Nanobody recognition of a strand and helix in SUMO3

An exposed β-strand edge beside a helix poses a double problem for a binder: backbone groups must be paired with hydrogen bonds, and side chains must be fitted into a nonpolar groove bordered by charges. The target here, small ubiquitin-related modifier 3 (SUMO3), presented such a site to a nanobody.

Target sequence: MSEEKPKEGVKTENDHINLKVAGQDGSVVQFKIKRHTPLSKLMKAYCERQGLSMRQIRFRFDGQPINETDTPAQLEMEDEDTIDVFQQQTGGVPESSLAGHSF

Starting nanobody: QVQLVESGGGMVQPGGSLRLSCAASGFTEPILYESWVRRAPGKGPEWVSVIYGEGEIMSYADSVEGRFTISRDNAKNTLYLQMNSLKPEDTALYYCARLVSTPGGRVLYWGQGTQVTVSS

Co-folded model of the target and the binder:
């Protein structure tokens, strides 16, 4: 047993991986995406599913902003990885914009 | 004339499998997405699965995640739904739908549906 197979669970039949898109409200939408597909397409699909505008939100992976041309492969995403969604802060969104938090 | 034609429905026992097909013809517009939608007796429509563009992104309803697989053959212009581990609650009329982009906006087309019945 000299060889390790640490990533067998990340194989896909069609070069897809599973990604979770987590909103600030605790919601999670799961997508399967080809590893070389621009993540901008996933972000558009998420916005369409959720009824959101791309201008109102931002997407981050491992705390880093996702650029329009980034792909899962380029960001070295693995199966079941999570993309986090945050409100866009162009208008200065204070803590009160988080609506209903104990503050 | 654009057309979506579903096939592959039928009767199957719980735990069985079926593969639905949706053959598209006459379309010239770019695909935004294709989906499977089902309507169970006495219920409204429920989205089952969606595939975007040329098949690079997919998503599933929670109730079918892990059991159903959406796919498409771009050369045949055909959408598929592989349904495994079928349950009685999967009984429904299954429709395919295609959303396309036209100069006048987005247009959603529907097929006529194929019946899936899961019962002992």
């Amino acid at each position: 047993m000299s060889e390790e197979k640490p990533k067998e669970g990340v194989k896909t039949e069609n070069d897809h991986i599973n990604l979770k898109v987590a909103g600030q409200d605790g919601s999670v939408v799961q997508f399967k995406i080809k590893r070389h597909t621009p993540l901008s397409k996933l972000m558009k699909a998420y916005c369409e599913r959720q009824g959101l505008s791309m201008r109102q939100i931002r997407f981050r992976f491992d705390g880093q902003p996702i650029n329009e041309t980034d792909t899962p492969a380029q960001l070295e995403m693995e199966d079941e990885d999570t993309i986090d969604v945050f409100q866009q802060q162009t208008g200065g969104v204070p803590e009160s914009s988080l609506a209903g938090h104990s503050f | 004339q654009v057309q979506l034609v579903e096939s592959g429905g039928g009767m199957v026992q719980p735990g069985g499998s079926l593969r639905l097909s949706c053959a598209a013809s006459g379309f010239t517009e770019p695909i935004l997405y294709e989906s499977w939608v089902r309507r169970a007796p006495g219920k409204g429509p429920e989205w089952v699965s969606v595939i975007y563009g040329e098949g690079e992104i997919m998503s599933y309803a929670d109730s079918v995640e892990g059991r159903f697989t959406i796919s498409r053959d771009n050369a045949k212009n055909t959408l598929y739904l592989q349904m495994n581990s079928l349950k009685p609650e999967d009984t429904a009329l299954y429709y395919c739908a295609r959303l396309v982009s036209t100069p006048g906006g987005r247009v959603l087309y529907w097929g006529q549906g194929t019946q899936v019945t899961v019962s002992s």

All structures were predicted, and every change in binding was estimated from them by computation, not measured. Residues are numbered sequentially along each chain, without an antibody numbering scheme.

The nanobody's CDR2 ran along the target strand bearing F31 and K32 and reached the helix bearing K41 and R49. Each variant was made from, and compared with, the best design so far, called the template.

The first variant combined E56Q, I57Y and M58K. Binder E56 had formed a salt bridge with target K41, I57 had nestled among target F31, I33, K41 and L42, and M58 had lain against target H16 and K32. The variant ranked far worse, and its position on the target was uncertain. Lost charge pairing or a crowded groove could have been responsible.

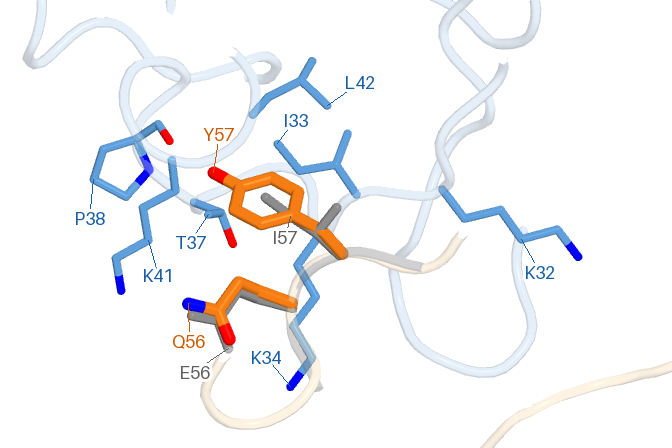
I57Y and E56Q laid onto the template's pose near target I33, K41 and L42, with old side chains gray, new ones orange and target residues blue. Here and below, any dashes link polar atoms that lie close in one sampled model; the text follows the consensus of the predictions, so the two can differ.

Y52F, E56V and M58H altered the same glutamate and methionine, along with a tyrosine that had rested on target A45. The modelled interface deteriorated sharply, leaving no reliable arrangement. Valine could not keep the salt bridge, though its share of the loss was not isolated.

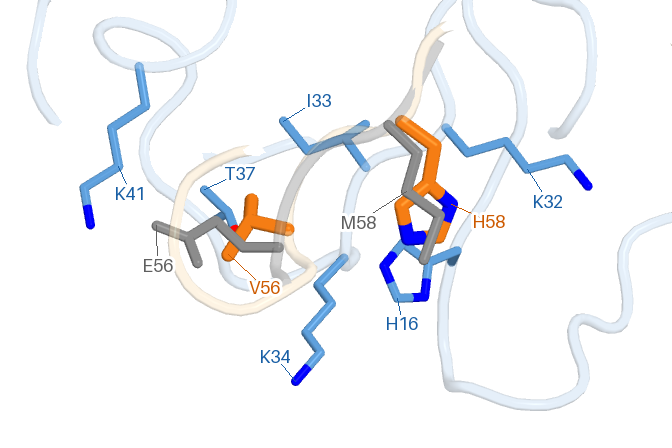
E56V and M58H on the template's pose, near target H16, K32 and K41.

Y52R came with G55E and L99H. Besides the tyrosine's contact with target A45, the G55 backbone had hydrogen-bonded to target H16, and L99 had grazed target E48. This variant scored far below the template and could not be placed with confidence. Arginine may have been unwelcome near target R49.

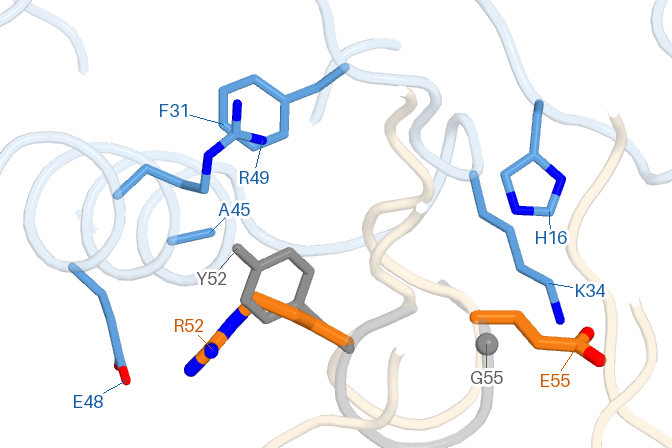
Y52R and G55E on the template's pose, near target H16, A45 and R49.

Y52W, M58A and L99G replaced the residues lying against target A45, across target H16 and K32, and at the fringe of target E48. Binding was predicted to be weaker. W52 reached target F31 as well as A45, and contacts appeared elsewhere, but A58 kept only its backbone bond to target K32 and G99 made no lasting contact. Trimming two side chains plausibly cost more than the larger ring supplied.

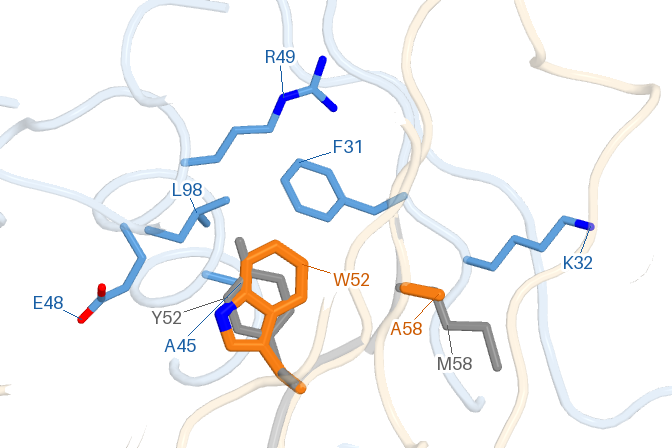
Y52W and M58A near target F31, K32 and A45, with the template laid onto the new pose.

S59R changed a serine that had touched target F31 and hydrogen-bonded to target R49 and the Q30 backbone. It ranked worse. Arginine kept the Q30 bond and spread onto target V29, but brought its positive charge close to R49, while binder E56 lost its backbone bond to target K34. Bulk and repulsion probably disturbed the strand pairing.

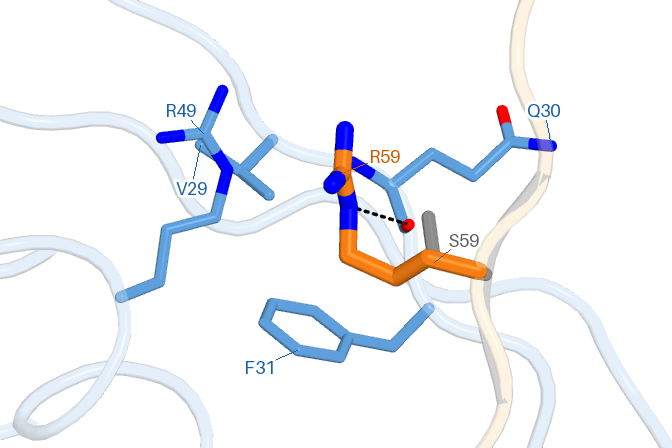
S59R near target V29, Q30, F31 and R49, with the template laid onto the new pose.

In the combination Y33N, V50D and Y52L, binder Y33 had brushed target E48, V50 had lacked a steady partner, and Y52 had met target A45. Predicted binding was far weaker, with no dependable geometry. A charge at position 50 might have unsettled the nanobody itself, but the contacts could not establish this.

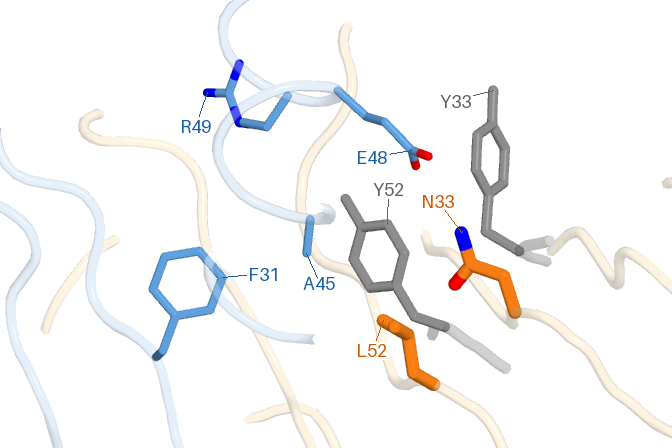
Y52L and Y33N near target F31, A45 and E48.

E56D and R106G addressed two salt bridges, from binder E56 to target K41 and from binder R106 to target E48. The ranking was essentially unchanged, and the template stayed. D56 kept its bridge, whereas G106 lost contact, suggesting that the arginine's bridge was dispensable in this setting.

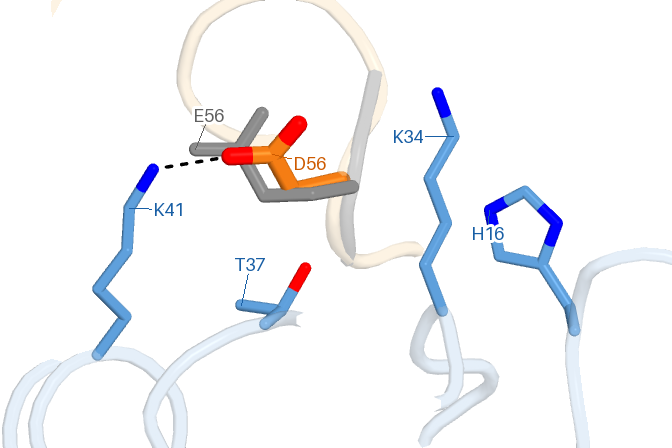
E56D near target K34, T37 and K41.

G55H, I57Y and R106Y replaced the glycine bonded to target H16, the isoleucine in the groove and the arginine paired with target E48. The variant ranked far worse and had no trustworthy placement. The new rings may have been too bulky, particularly in the groove.

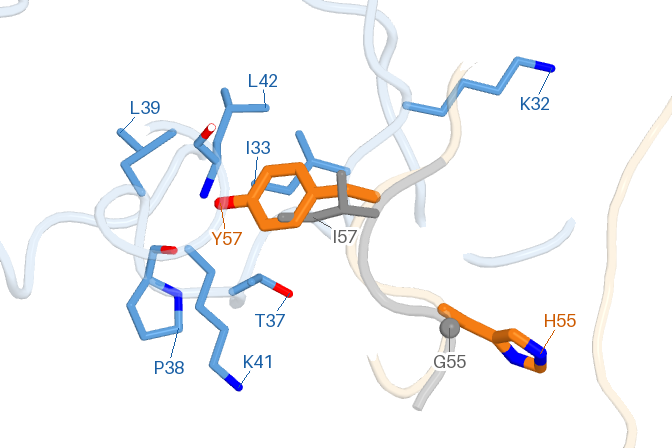
I57Y and G55H on the template's pose, near target I33, K41 and L42.

Y52N and E56R exchanged the ring on target A45 and the acid facing target K41. The modelled interface deteriorated greatly, and no clear binding mode emerged. Reversing a charge beside lysine was a likely cause, perhaps compounded by losing the ring.

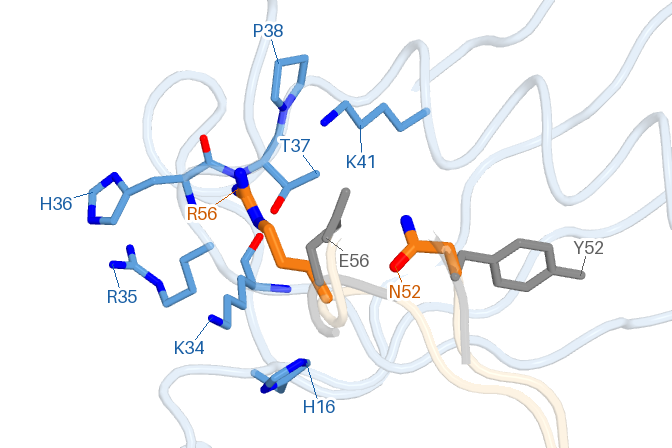
E56R and Y52N on the template's pose, near target K34, T37 and K41.

E56D was then made alone, shortening the side chain that had lain along target K34, T37 and K41. It scored below the template. Aspartate retained the salt bridge and the backbone bond to K34 but no longer nestled against K41. Shorter reach may have mattered, although the same substitution had carried no net cost alongside R106G.

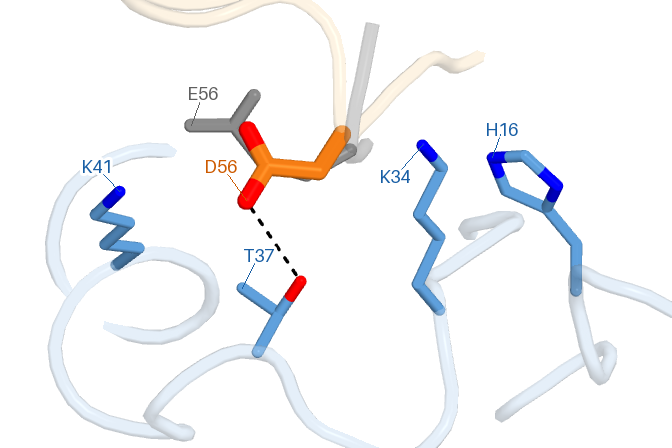
E56D near target H16, K34, T37 and K41.

I57Y alone changed the residue enclosed by target F31, I33, K41 and L42. The nanobody was predicted to bind far more weakly, and its orientation became uncertain. The groove apparently could not accommodate a large ring with a polar tip, which would suffice to explain both earlier variants containing I57Y.

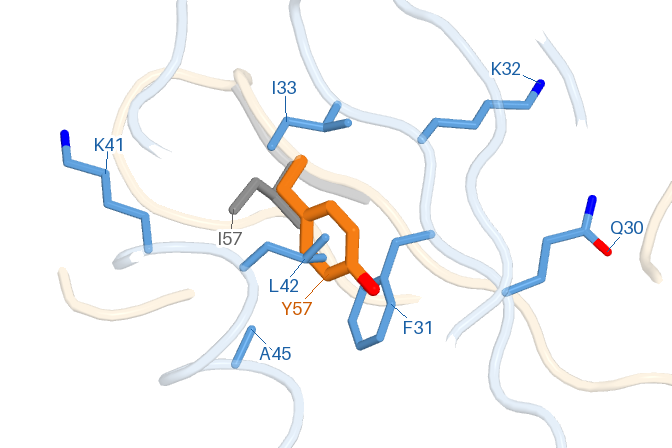
I57Y on the template's pose, among target F31, I33, K41 and L42.

G55A added a methyl group where the binder backbone had bonded to target H16. It scored about level with the template and was not kept. The bond persisted, and binder E65 gained a hydrogen bond to target Q30. Glycine seemed unnecessary for this backbone contact.

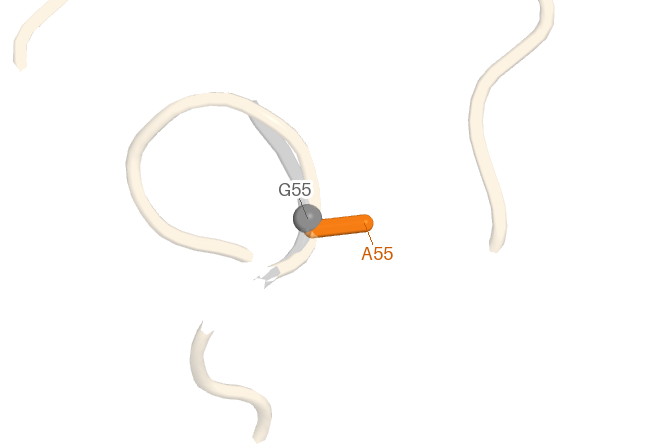
G55A, with no target residue near enough to draw.

E56R and I57L altered the partner of target K41 and its neighbor in the groove. The pair ranked far worse, yielding no credible complex. Charge repulsion was again plausible, so leucine's own fit remained unknown.

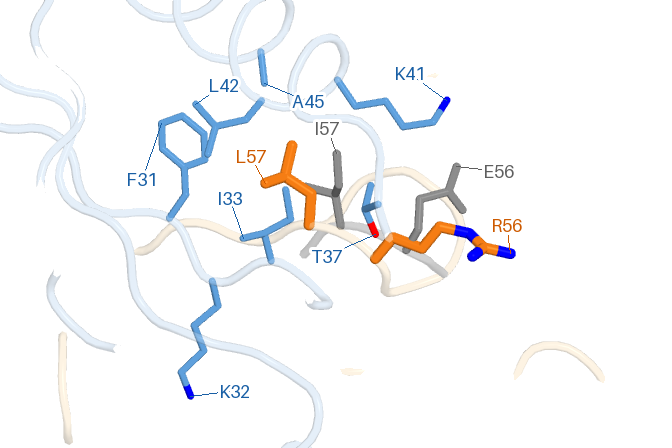
I57L and E56R near target F31, I33, K41 and L42.

Y52W alone enlarged the ring resting on target A45. The modelled interface improved, and this variant became the template. Tryptophan kept that contact, extended to target F31 and hydrogen-bonded to target E48. Its broad face and ring NH probably suited this boundary between nonpolar and charged surface. The earlier loss with W52 therefore pointed toward M58A, L99G or both.

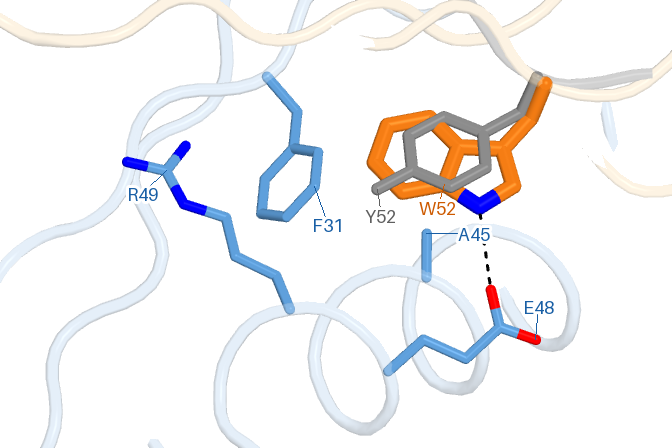
Y52W near target F31, A45, E48 and R49.

E54D and G55N followed. Binder E54 had made no steady contact, while G55 had supplied the backbone bond to target H16. The variant scored above the template and replaced it. N55 preserved the bond and D54 just reached target K34, but binder E56 lost side-chain contact with target K34 and T37. These contacts did not explain the gain; a more favorable loop shape was one possibility.

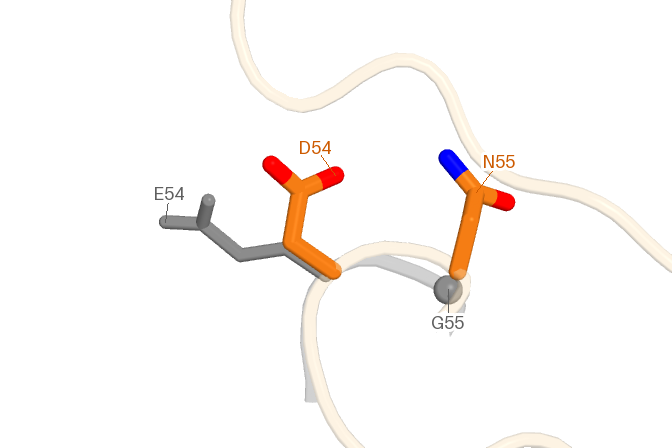
G55N and E54D, with no target residue near enough to draw.

W52Y and E56D restored tyrosine where tryptophan had met target F31, A45 and E48, and shortened the acid paired with target K41. Predicted binding hardly changed, and the template was retained. Y52 touched only A45, while D56 formed salt bridges with both target K34 and K41. The added bridge may have offset the smaller ring.

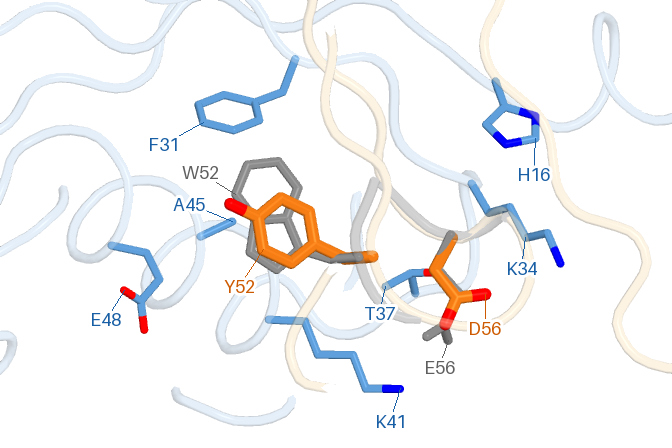
E56D and W52Y near target F31, K34, K41 and A45.

S59D placed an acid where serine had bonded to target R49 and the Q30 backbone. It scored far below the template. Aspartate formed a salt bridge with R49 and still touched target F31, but the Q30 bond disappeared. The ion pair probably could not repay the loss of serine's hydrogen-bond donor and the cost of partly burying a charge.

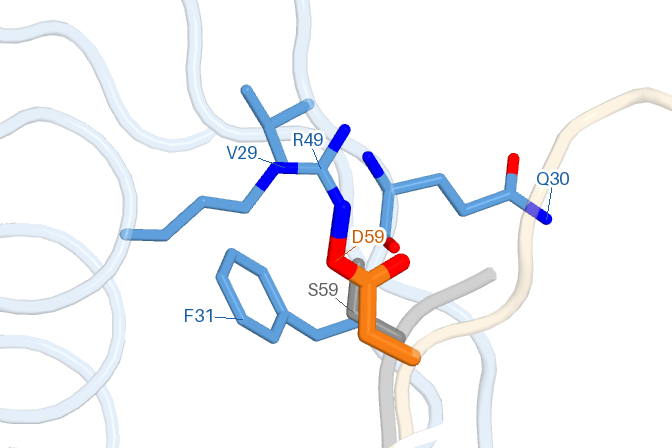
S59D near target Q30, F31 and R49.

I31P, L32D and R106K involved CDR1 and CDR3. Binder I31 had lacked a steady contact, L32 had skimmed target E48, and R106 had formed a salt bridge with it. The variant was predicted to bind more tightly and became the template. Neither P31 nor K106 held a lasting contact, and D32 lay near the like charge of E48, so the contacts offered no explanation.

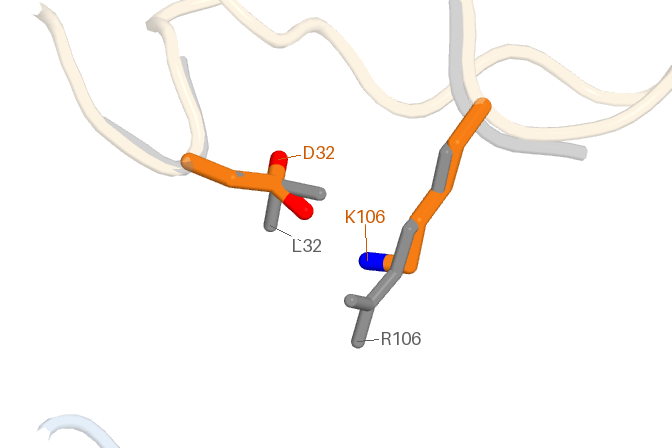
L32D and R106K, with the template laid onto the new pose and no target residue near enough to draw.

This design was the best overall. Carrying I31P, L32D, Y52W, E54D, G55N and R106K, it ranked far better than the starting nanobody and had a confidently predicted interface.

Final nanobody: QVQLVESGGGMVQPGGSLRLSCAASGFTEPPDYESWVRRAPGKGPEWVSVIWGDNEIMSYADSVEGRFTISRDNAKNTLYLQMNSLKPEDTALYYCARLVSTPGGKVLYWGQGTQVTVSS

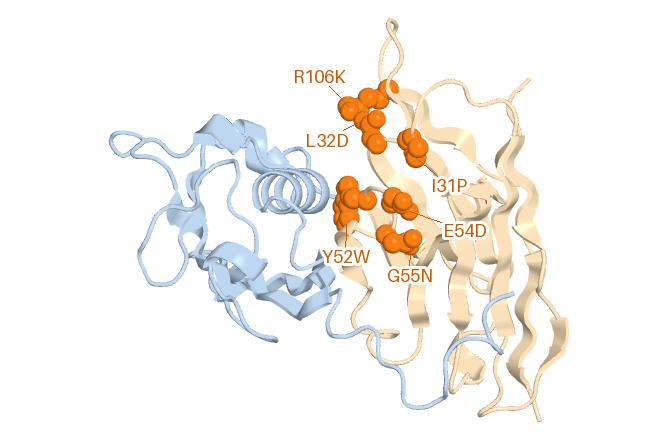
The final complex, with the target pale blue, the binder pale orange and side chains differing from the start as orange spheres.

The predictions favored an interface carried by CDR2, with the backbones of binder positions 56 and 58 paired to target K34 and K32. They favored tryptophan at 52 against target F31, A45 and E48, isoleucine at 57 in the groove, and a small hydrogen-bond donor, serine, at 59. Position 56 was best served by an acid facing target K41, with glutamate the safer choice and aspartate dependent on context. Methionine at 58 covered target H16 and K32, though it was never varied alone. Position 55 tolerated alanine or asparagine, and the salt bridge from 106 appeared optional. The predictions argued against tyrosine at 57, against arginine or aspartate at 59, and against every combination tried that removed the negative charge at 56.